# Mutating an antibody Fv against a pectate lyase superfamily protein

Target, a pectate lyase superfamily protein from Virgibacillus salinus (possibly a single domain): MVVRFCDSNGNDIHEIETQDIIGIISACKGEAVVFPKGHYTYSNHILSFYSKNDDKMSEELIVYLNKS

Starting Fv, with heavy (H:) and light (L:) chains each numbered sequentially: VH: QVQLLESGGKLVKPGGSLRLSCAASGFLFKYREMIWIRQAPGKGLEWISYISPKSDTIIYADSLMGRFTISRDNAKNSLYLQMNSLRTEDTAVYYCAREGNPSYYKKIPVNYNPHWGQGTLVTVSS VL: DIVMTQSPLSLPVTPGEPASISCRSSQSVVNSYGDTLLEWYLQKPGQSPQLLIYLVSNRKSGVPDRFSGSGSGTDFTLKISRVEAEDAGVYYCMQDKNNRYTFGGGTKVEIK

Predicted structure:
């Protein structure tokens, strides 16, 4: 499953592939989420299942972060 | 950072063949829909082809009549366009692009960030 | 295919004045989920096209609020409330219903 990290405006920060969604969410809810671009704090997340057209359903976790 | 870099554009004679490449980095390429678009000198944008992440859906513009083949290699983060039976009207800058992914859940902003490469010039001339 | 018709083809604008660009689709661009798959792109001189507006009216992050999109049915409009010099370029509407993409013919915005 893909995890996409976004700022509060929906801009991409980073994306990873994981089999441990619960572990990623738990870690994000800690003190900070740190990237080379800067430090962030968890805001919320959504599990998104989408298909723009009649394509196969895609699934991803979107984690919204606030810049510290 | 997201990067798409097209290569392989050059001068070819009519009737010739050419393979374009697009190297992707900065995102999980194997999960993203990819497209090719071209632009003839001084003209508008023309879509060429679409390929799904697993290559199980491939669609071409009707005007190409089976002369072009889109493919991808997810292990190499690469998108390809094989062009055969080239004509002078195929002269254009060729762009690869990553499609944006809108969400079903519209109450919260979702990252919708299509990205275009810089393009590679194909010239078909005697 | 769905034909996208833009007008005008050329739009000279005085800096600080508004601009309006029209796009009409030959048929519905609404998908089975009720989303209207209409986008606006700007191609500045010597650059690749860049997204301004998606789903008719949503500004891409970083696009100034002087850009707005609207429309209903098959008629769509891009407005620039106060044109700036950096807004010069060719504007395209685009639809991608059923993963079949078609672009409008383009509107060249020139700053006078």
């Amino acid at each position: 499953m893909v995890v996409r990290f976004c700022d509060s405006n929906g801009n991409d920060i980073h994306e990873i592939e994981t089999q441990d969604i619960i572990g990623i969410i738990s870690a994000c809810k800690g003190e900070a989420v740190v990237f080379p671009k800067g430090h962030y704090t968890y805001s919320n997340h959504i599990l998104s299942f989408y298909s723009k057209n009649d394509d196969k359903m895609s699934e991803e976790l979107i984690v919204y972060l606030n810049k510290s | 950072q997201v990067q798409l870099l097209e290569s392989g554009g050059k001068l070819v004679k009519p009737g010739g063949s050419l393979r374009l490449s697009c190297a992707a980095s900065g995102f999980l390429f194997k999960y993203r829909e990819m497209i090719w678009i071209r632009q003839a000198p001084g003209k508008g944008l023309e879509w060429i082809s679409y390929i799904s992440p697993k290559s199980d859906t491939i669609i071409y513009a009707d005007s190409l009549m089976g002369r072009f083949t889109i493919s991808r290699d997810n292990a190499k983060n690469s998108l390809y366009l094989q062009m055969n039976s080239l004509r002078t009207e195929d002269t254009a800058v060729y762009y690869c692009a990553r499609e944006g992914n809108p969400s079903y859940y519209k109450k919260i902003p979702v990252n919708y960030n299509p990205h275009w490469g810089q393009g590679t010039l194909v010239t078909v001339s005697s | 295919d769905i034909v996208m018709t833009q007008s005008p083809l050329s739009l000279p604008v005085t800096p600080g004045e508004p601009a309006s660009i029209s796009c009409r689709s030959s048929q519905s661009v609404v998908n089975s989920y009720g989303d209207t798959l209409l986008e606006w792109y700007l191609q500045k001189p010597g650059q690749s096209p860049q997204l301004l507006i998606y789903l008719v009216s949503n500004r891409k992050s970083g696009v100034p609020d002087r850009f707005s999109g609207s429309g209903s049915g098959t008629d769509f409009t891009l407005k620039i409330s106060r044109v700036e010099a950096e807004d010069a370029g060719v504007y395209y509407c685009m639809q991608d219903k059923n993963n079949r993409y078609t672009f409008g013919g383009g509107t060249k915005v020139e700053i006078k």

All structures and binding outcomes described here were computed, and none was measured.

## Round 1: H:Tyr31Gln and L:Ser32Phe

H:Tyr31Gln with L:Ser32Phe gave a design predicted to be a worse binder than the start. In CDR-H1, glutamine still packed on target Val2 and hydrogen-bonded to target Glu17, but lacked the ring's packing against that glutamate. In CDR-L1, phenylalanine had no hydroxyl to maintain serine's hydrogen bond to target Asp54. Either loss could have mattered, and the starting design remained the running best.

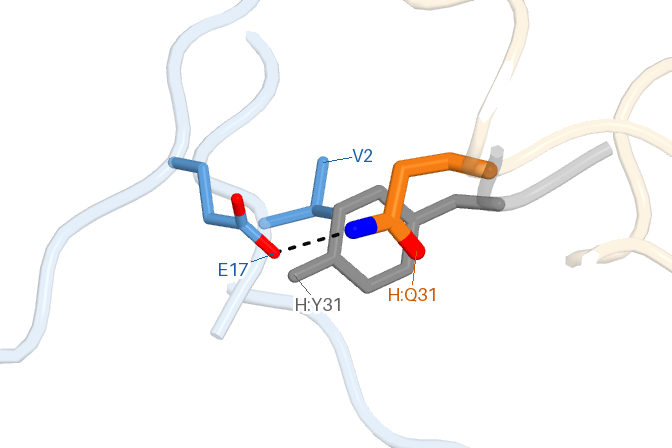
H:Tyr31Gln beside target Val2 and Glu17, with the old side chain in gray, the new one in orange and target residues in blue. Throughout, dashed lines are the polar contacts of just the one model drawn; a bond that most other predictions lack is treated as absent in the text.

## Round 2: H:Leu28Asn and H:Tyr112His

In the model, H:Leu28Asn and H:Tyr112His left the Fv binding less tightly. The CDR-H1 leucine had packed across target Val2, Glu15, Ile16 and Glu17, whereas polar asparagine made only a hydrogen bond to the Glu15 backbone. In CDR-H3, histidine lost tyrosine's hydrogen bond to target Lys52. The pose shifted, and the salt bridge from H:Lys30 to target Glu17 disappeared. The pair was discarded.

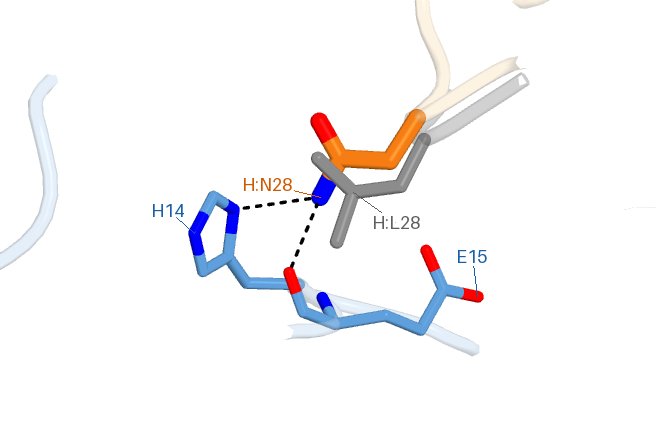
H:Leu28Asn near target His14 and Glu15, with the old binder laid onto the new pose.

## Round 3: H:Pro102His and H:Tyr104Pro

H:Pro102His and H:Tyr104Pro were expected to make binding neither stronger nor weaker. Both lay in CDR-H3. Histidine retained proline's packing on target Lys52 and added packing and a hydrogen bond with target Tyr50. The new proline also rested on Tyr50, replacing a residue without steady contacts. However, H:Asn101 stopped packing on that ring, so the gains may have been offset. The running best was unchanged.

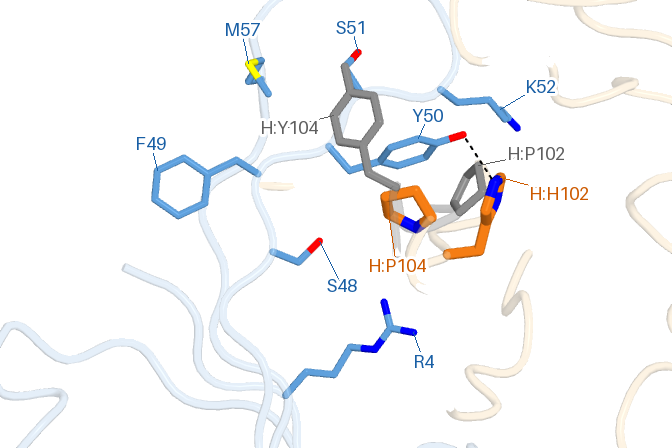
H:Pro102His and H:Tyr104Pro near target Ser48, Tyr50 and Lys52.

## Round 4: H:Ile108Val and L:Leu37Ala

The predicted consequence of H:Ile108Val and L:Leu37Ala was weakened binding. The CDR-H3 isoleucine had packed on target Tyr64, and the CDR-L1 leucine on target Lys52. Both replacements were shorter and may have fallen out of reach, but the complex could not be modelled reliably enough to tell. Neither was kept.

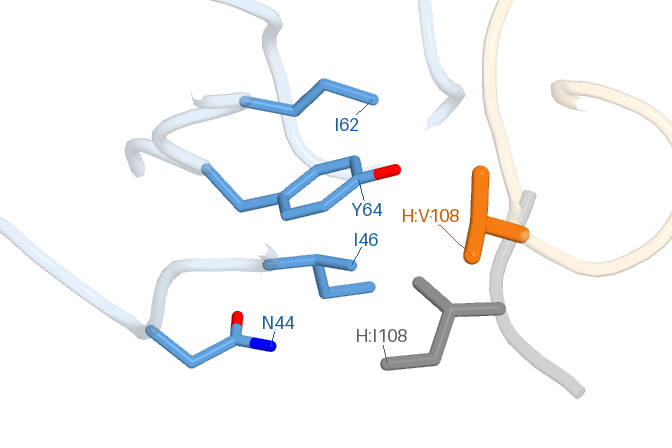
H:Ile108Val near target Asn44, Ile46, Ile62 and Tyr64.

## Round 5: H:Tyr31Arg and L:Asn99Asp

H:Tyr31Arg with L:Asn99Asp yielded a worse binder in the prediction. Arginine stayed against target Val2 and formed a salt bridge with Glu17, but, like glutamine earlier, did not pack on it. In CDR-L3, aspartate kept the hydrogen bond to target Asn53 and paired with Lys56, while approaching the like charge of Asp55. Lost packing or repulsion may have outweighed the new salt bridges, and the pair was dropped.

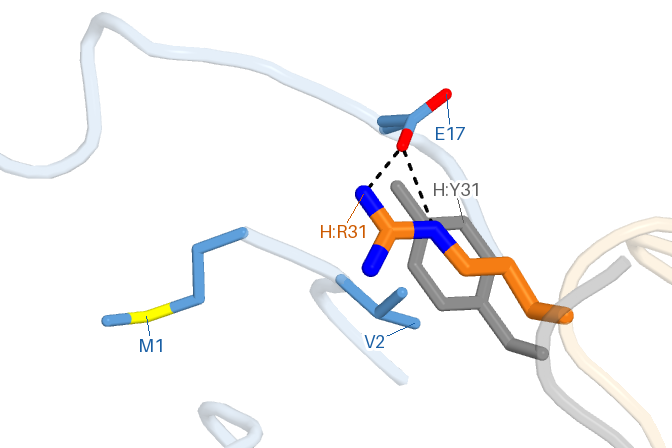
H:Tyr31Arg beside target Met1, Val2 and Glu17.

## Round 6: H:Glu99Thr and H:Pro109Tyr

As modelled, H:Glu99Thr and H:Pro109Tyr left the Fv binding far less tightly. In CDR-H3, the glutamate had packed on target Lys52 and formed a salt bridge with it, and the proline's backbone had hydrogen-bonded to target Tyr64. Removing the charge or the proline's constraint on the loop could have been responsible, but no dependable pose emerged. The starting design stood.

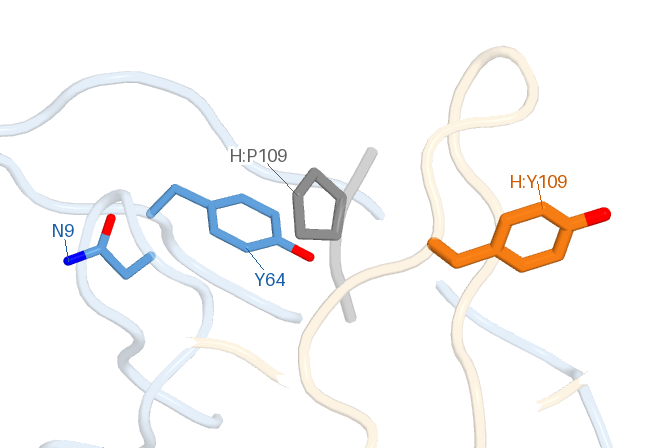
H:Pro109Tyr near target Asn9 and Tyr64.

## Round 7: H:Val110His and L:Asn98His

H:Val110His and L:Asn98His were expected to make binding stronger. The CDR-H3 valine had only grazed target Ile62 and Tyr64, and histidine brushed Asn9 and Gly10 instead. In CDR-L3, position 98 kept its hydrogen bond to target Asn53, which used the binder's backbone and so needed no particular side chain. These contacts did not explain the gain. Both histidines entered the running best.

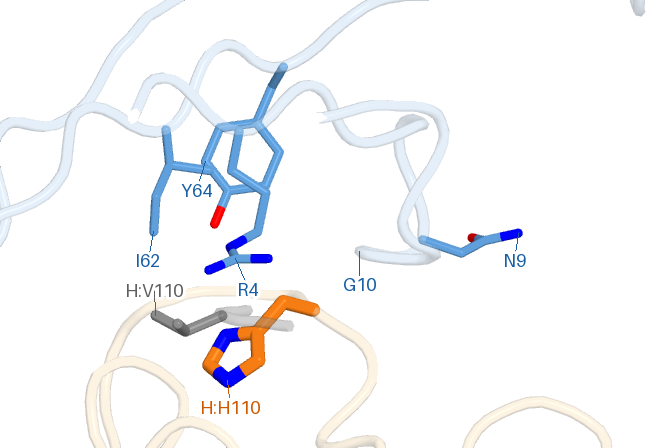
H:Val110His near target Asn9, Gly10, Ile62 and Tyr64.

## Round 8: H:Ser103Phe and L:Tyr101Gly

The computed consequence of H:Ser103Phe and L:Tyr101Gly was weakened binding. In the running best, the CDR-H3 serine hydrogen-bonded to target Glu60. Phenylalanine packed on target Lys52 instead, while H:Pro102 lost its packing there and H:Asn101 lost its own bond to Glu60. Position L:101 in CDR-L3 had no steady target contact either way, although glycine might have loosened the loop. Both mutations were rejected.

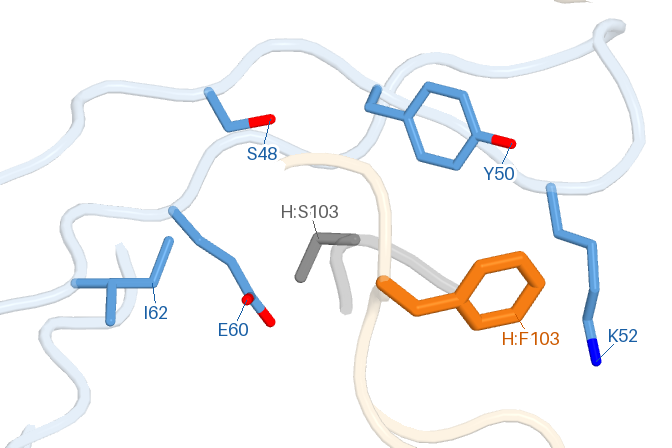
H:Ser103Phe near target Tyr50, Lys52 and Glu60.

## Round 9: H:Lys54Asp and L:Tyr33Asn

H:Lys54Asp with L:Tyr33Asn gave a design predicted to be a better binder. The CDR-H2 lysine had made no lasting contact, but reversing its charge created a salt bridge with target Lys56. In CDR-L1, asparagine exchanged tyrosine's packing on target Ser51 for a hydrogen bond to that residue's backbone. Both changes plausibly suited this polar target loop, and they were carried forward together.

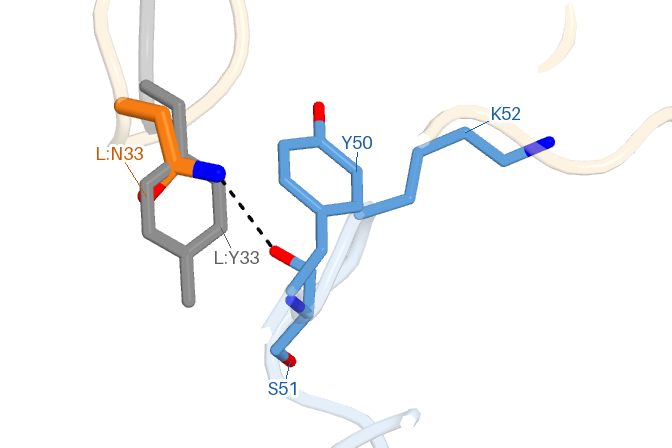
L:Tyr33Asn beside target Tyr50, Ser51 and Lys52.

## Round 10: H:Thr57Lys and H:Ile108Arg

By prediction, H:Thr57Lys and H:Ile108Arg left the Fv binding more tightly. Where the CDR-H2 threonine had lacked a steady partner, the longer lysine formed a salt bridge with target Asp55 and a hydrogen bond to the Asn53 backbone. Arginine packed on target Asn44 and Tyr64, in place of isoleucine's Ile46 and Tyr64. The gains apparently outweighed losing the H:Glu99 salt bridge to target Lys52 and the L:Asn99 hydrogen bonds to target Asn53 and Asp55. This became the running best.

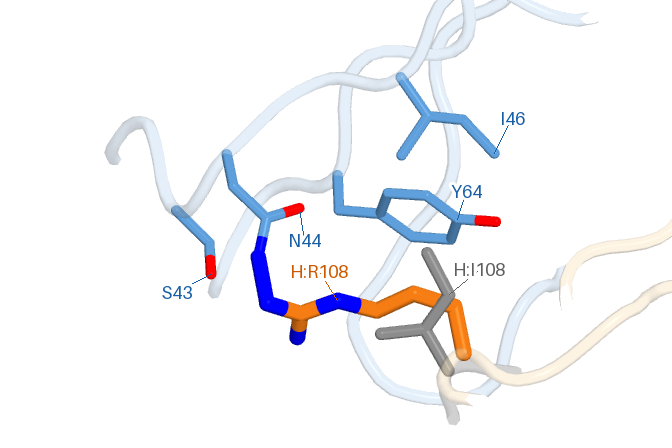
H:Ile108Arg near target Asn44, Ile46 and Tyr64.

## Round 11: H:Tyr112Arg and L:Asn99Asp

H:Tyr112Arg and L:Asn99Asp were expected to make binding much weaker. The tyrosine now only skimmed target Lys52. Arginine formed a salt bridge with target Glu60 but lay against the positive Arg4, and H:Asn101 lost its bond to Glu60. Aspartate hydrogen-bonded to target Asn53, where asparagine had only packed, but again approached Asp55. Repulsion at either site could have contributed, and neither mutation was retained.

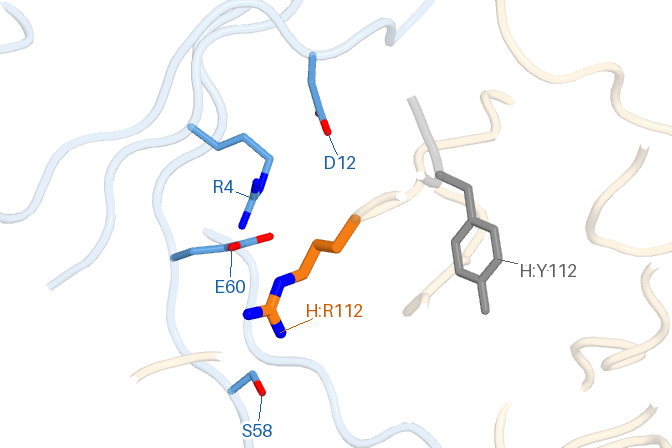
H:Tyr112Arg near target Arg4, Asp12 and Glu60, with the old binder laid onto the new pose.

## Round 12: H:Leu28Arg and L:Leu37Asn

The predicted consequence of H:Leu28Arg and L:Leu37Asn was greatly weakened binding. Arginine kept leucine's contacts with target Val2 and Glu15 and gained a salt bridge to Glu17, but no longer packed on Ile16. Asparagine still lay against target Lys52, with less nonpolar surface to offer. Reduced hydrophobic packing was a possible cause, though the contacts hardly accounted for so large a decline. Both leucines stayed.

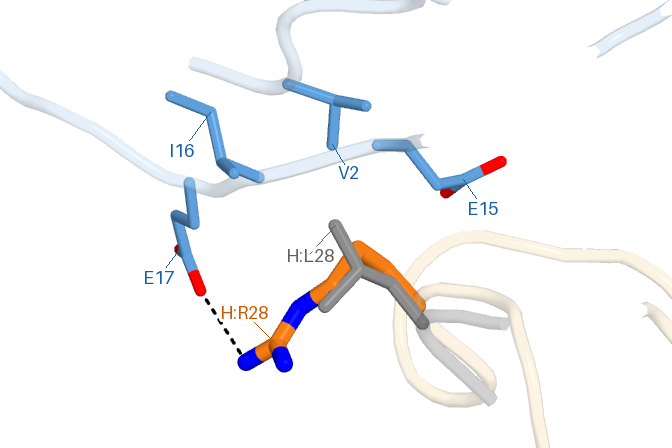
H:Leu28Arg beside target Val2, Glu15, Ile16 and Glu17.

## Round 13: H:Tyr105Gln and H:Asn113Ile

H:Tyr105Gln with H:Asn113Ile produced a far worse binder in the model. In CDR-H3, tyrosine had packed on hydrophobic target Ile46, whereas glutamine made only glancing contacts with target Asn9, Gly10 and Tyr64. Isoleucine could not replace asparagine's hydrogen bond to target Asp12. The pose shifted, suggesting that one or both original residues had helped seat the loop. The running best was retained.

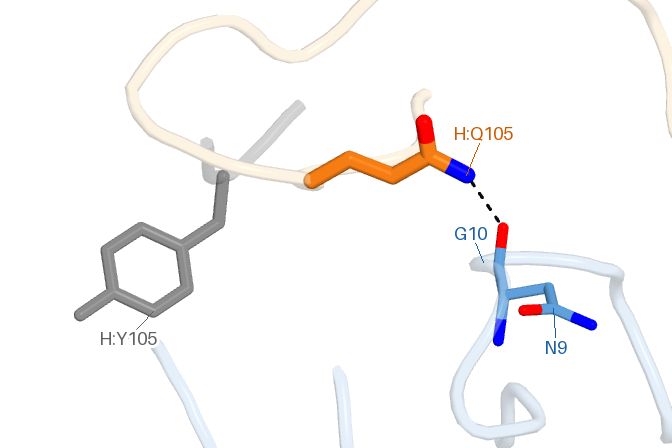
H:Tyr105Gln near target Asn9 and Gly10, with the old binder laid onto the new pose.

## Round 14: H:Tyr112Met and H:Asn113Met

In the computation, H:Tyr112Met and H:Asn113Met left the Fv binding much less tightly. Neither methionine held a target contact, so tyrosine's light touch on target Lys52 and asparagine's bond to Asp12 were gone. H:Ser103 also lost its hydrogen bonds to target Ser48 and Glu60, suggesting a disturbance further along CDR-H3. The pair was set aside.

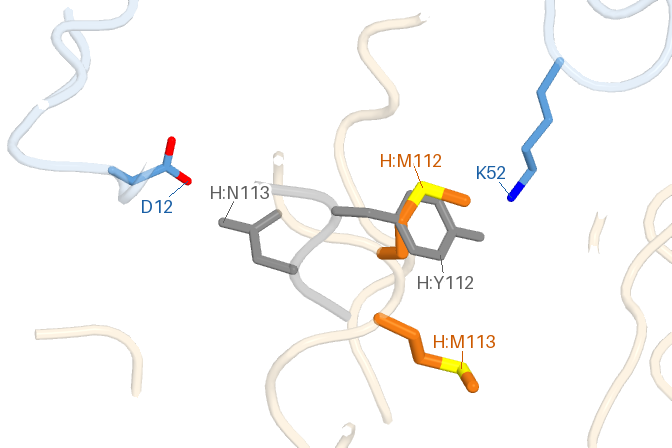
H:Tyr112Met and H:Asn113Met near target Asp12 and Lys52.

## Round 15: H:Asn111Glu and L:Leu37His

H:Asn111Glu and L:Leu37His were expected to leave binding about as strong as before. The CDR-H3 asparagine had made only slight contact with target Gly10, Asn11 and Asp12. Glutamate packed on the latter two and hydrogen-bonded to the backbone of this loop, but proximity to the negative Asp12 may have cancelled the benefit. Histidine preserved leucine's packing on target Lys52. The mutations were not adopted.

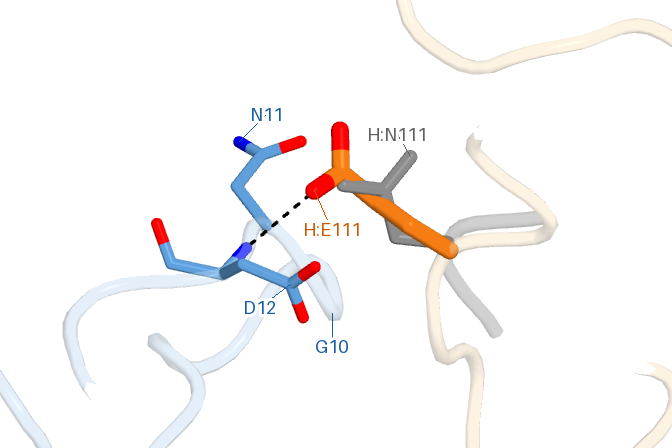
H:Asn111Glu beside target Gly10, Asn11 and Asp12.

## The final design

The best design came from round 10 and carried H:Lys54Asp, H:Thr57Lys, H:Ile108Arg, H:Val110His, L:Tyr33Asn and L:Asn98His. It was predicted to bind far better than the start, with a confidently modelled interface.

Final sequence: VH: QVQLLESGGKLVKPGGSLRLSCAASGFLFKYREMIWIRQAPGKGLEWISYISPDSDKIIYADSLMGRFTISRDNAKNSLYLQMNSLRTEDTAVYYCAREGNPSYYKKRPHNYNPHWGQGTLVTVSS VL: DIVMTQSPLSLPVTPGEPASISCRSSQSVVNSNGDTLLEWYLQKPGQSPQLLIYLVSNRKSGVPDRFSGSGSGTDFTLKISRVEAEDAGVYYCMQDKHNRYTFGGGTKVEIK

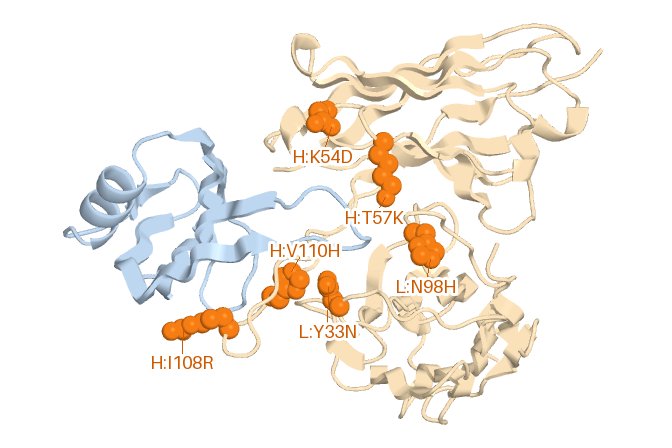
The final complex, with the target in pale blue, the binder in pale orange and side chains that differ from the start as orange spheres.

## What this target wants from a binder

Because mutations came in pairs, preferences at individual positions remained inferences.

Along the target loop from Ser51 to Lys56, the predictions favored matched charges and hydrogen bonds: H:Asp54 facing Lys56, H:Lys57 facing Asp55, L:Asp96 facing Lys52, L:Asn33 at the Ser51 backbone and L:Ser32 at Asp54. Leucine at L:37 packed on target Lys52, and histidine appeared tolerable there.

On the target strands, they favored substantial packing: H:Leu28 on Val2, Glu15 and Ile16, H:Tyr31 on Val2 and Glu17, H:Tyr105 on Ile46, and a long side chain such as H:Arg108 on Tyr64. Small polar residues supplied hydrogen bonds, with H:Asn101 and H:Ser103 reaching target Glu60 and H:Asn113 reaching target Asp12. The models also favored keeping H:Tyr112 despite its slight contact, since every design replacing it fared worse.

The predictions disfavored designs that trimmed packing side chains, replaced hydrogen-bonding residues with hydrophobic ones, or put aspartate at L:99 beside target Asp55. New salt bridges accompanied improvement when they came from previously unengaged positions in CDR-H2, but not when they cost existing packing in CDR-H1.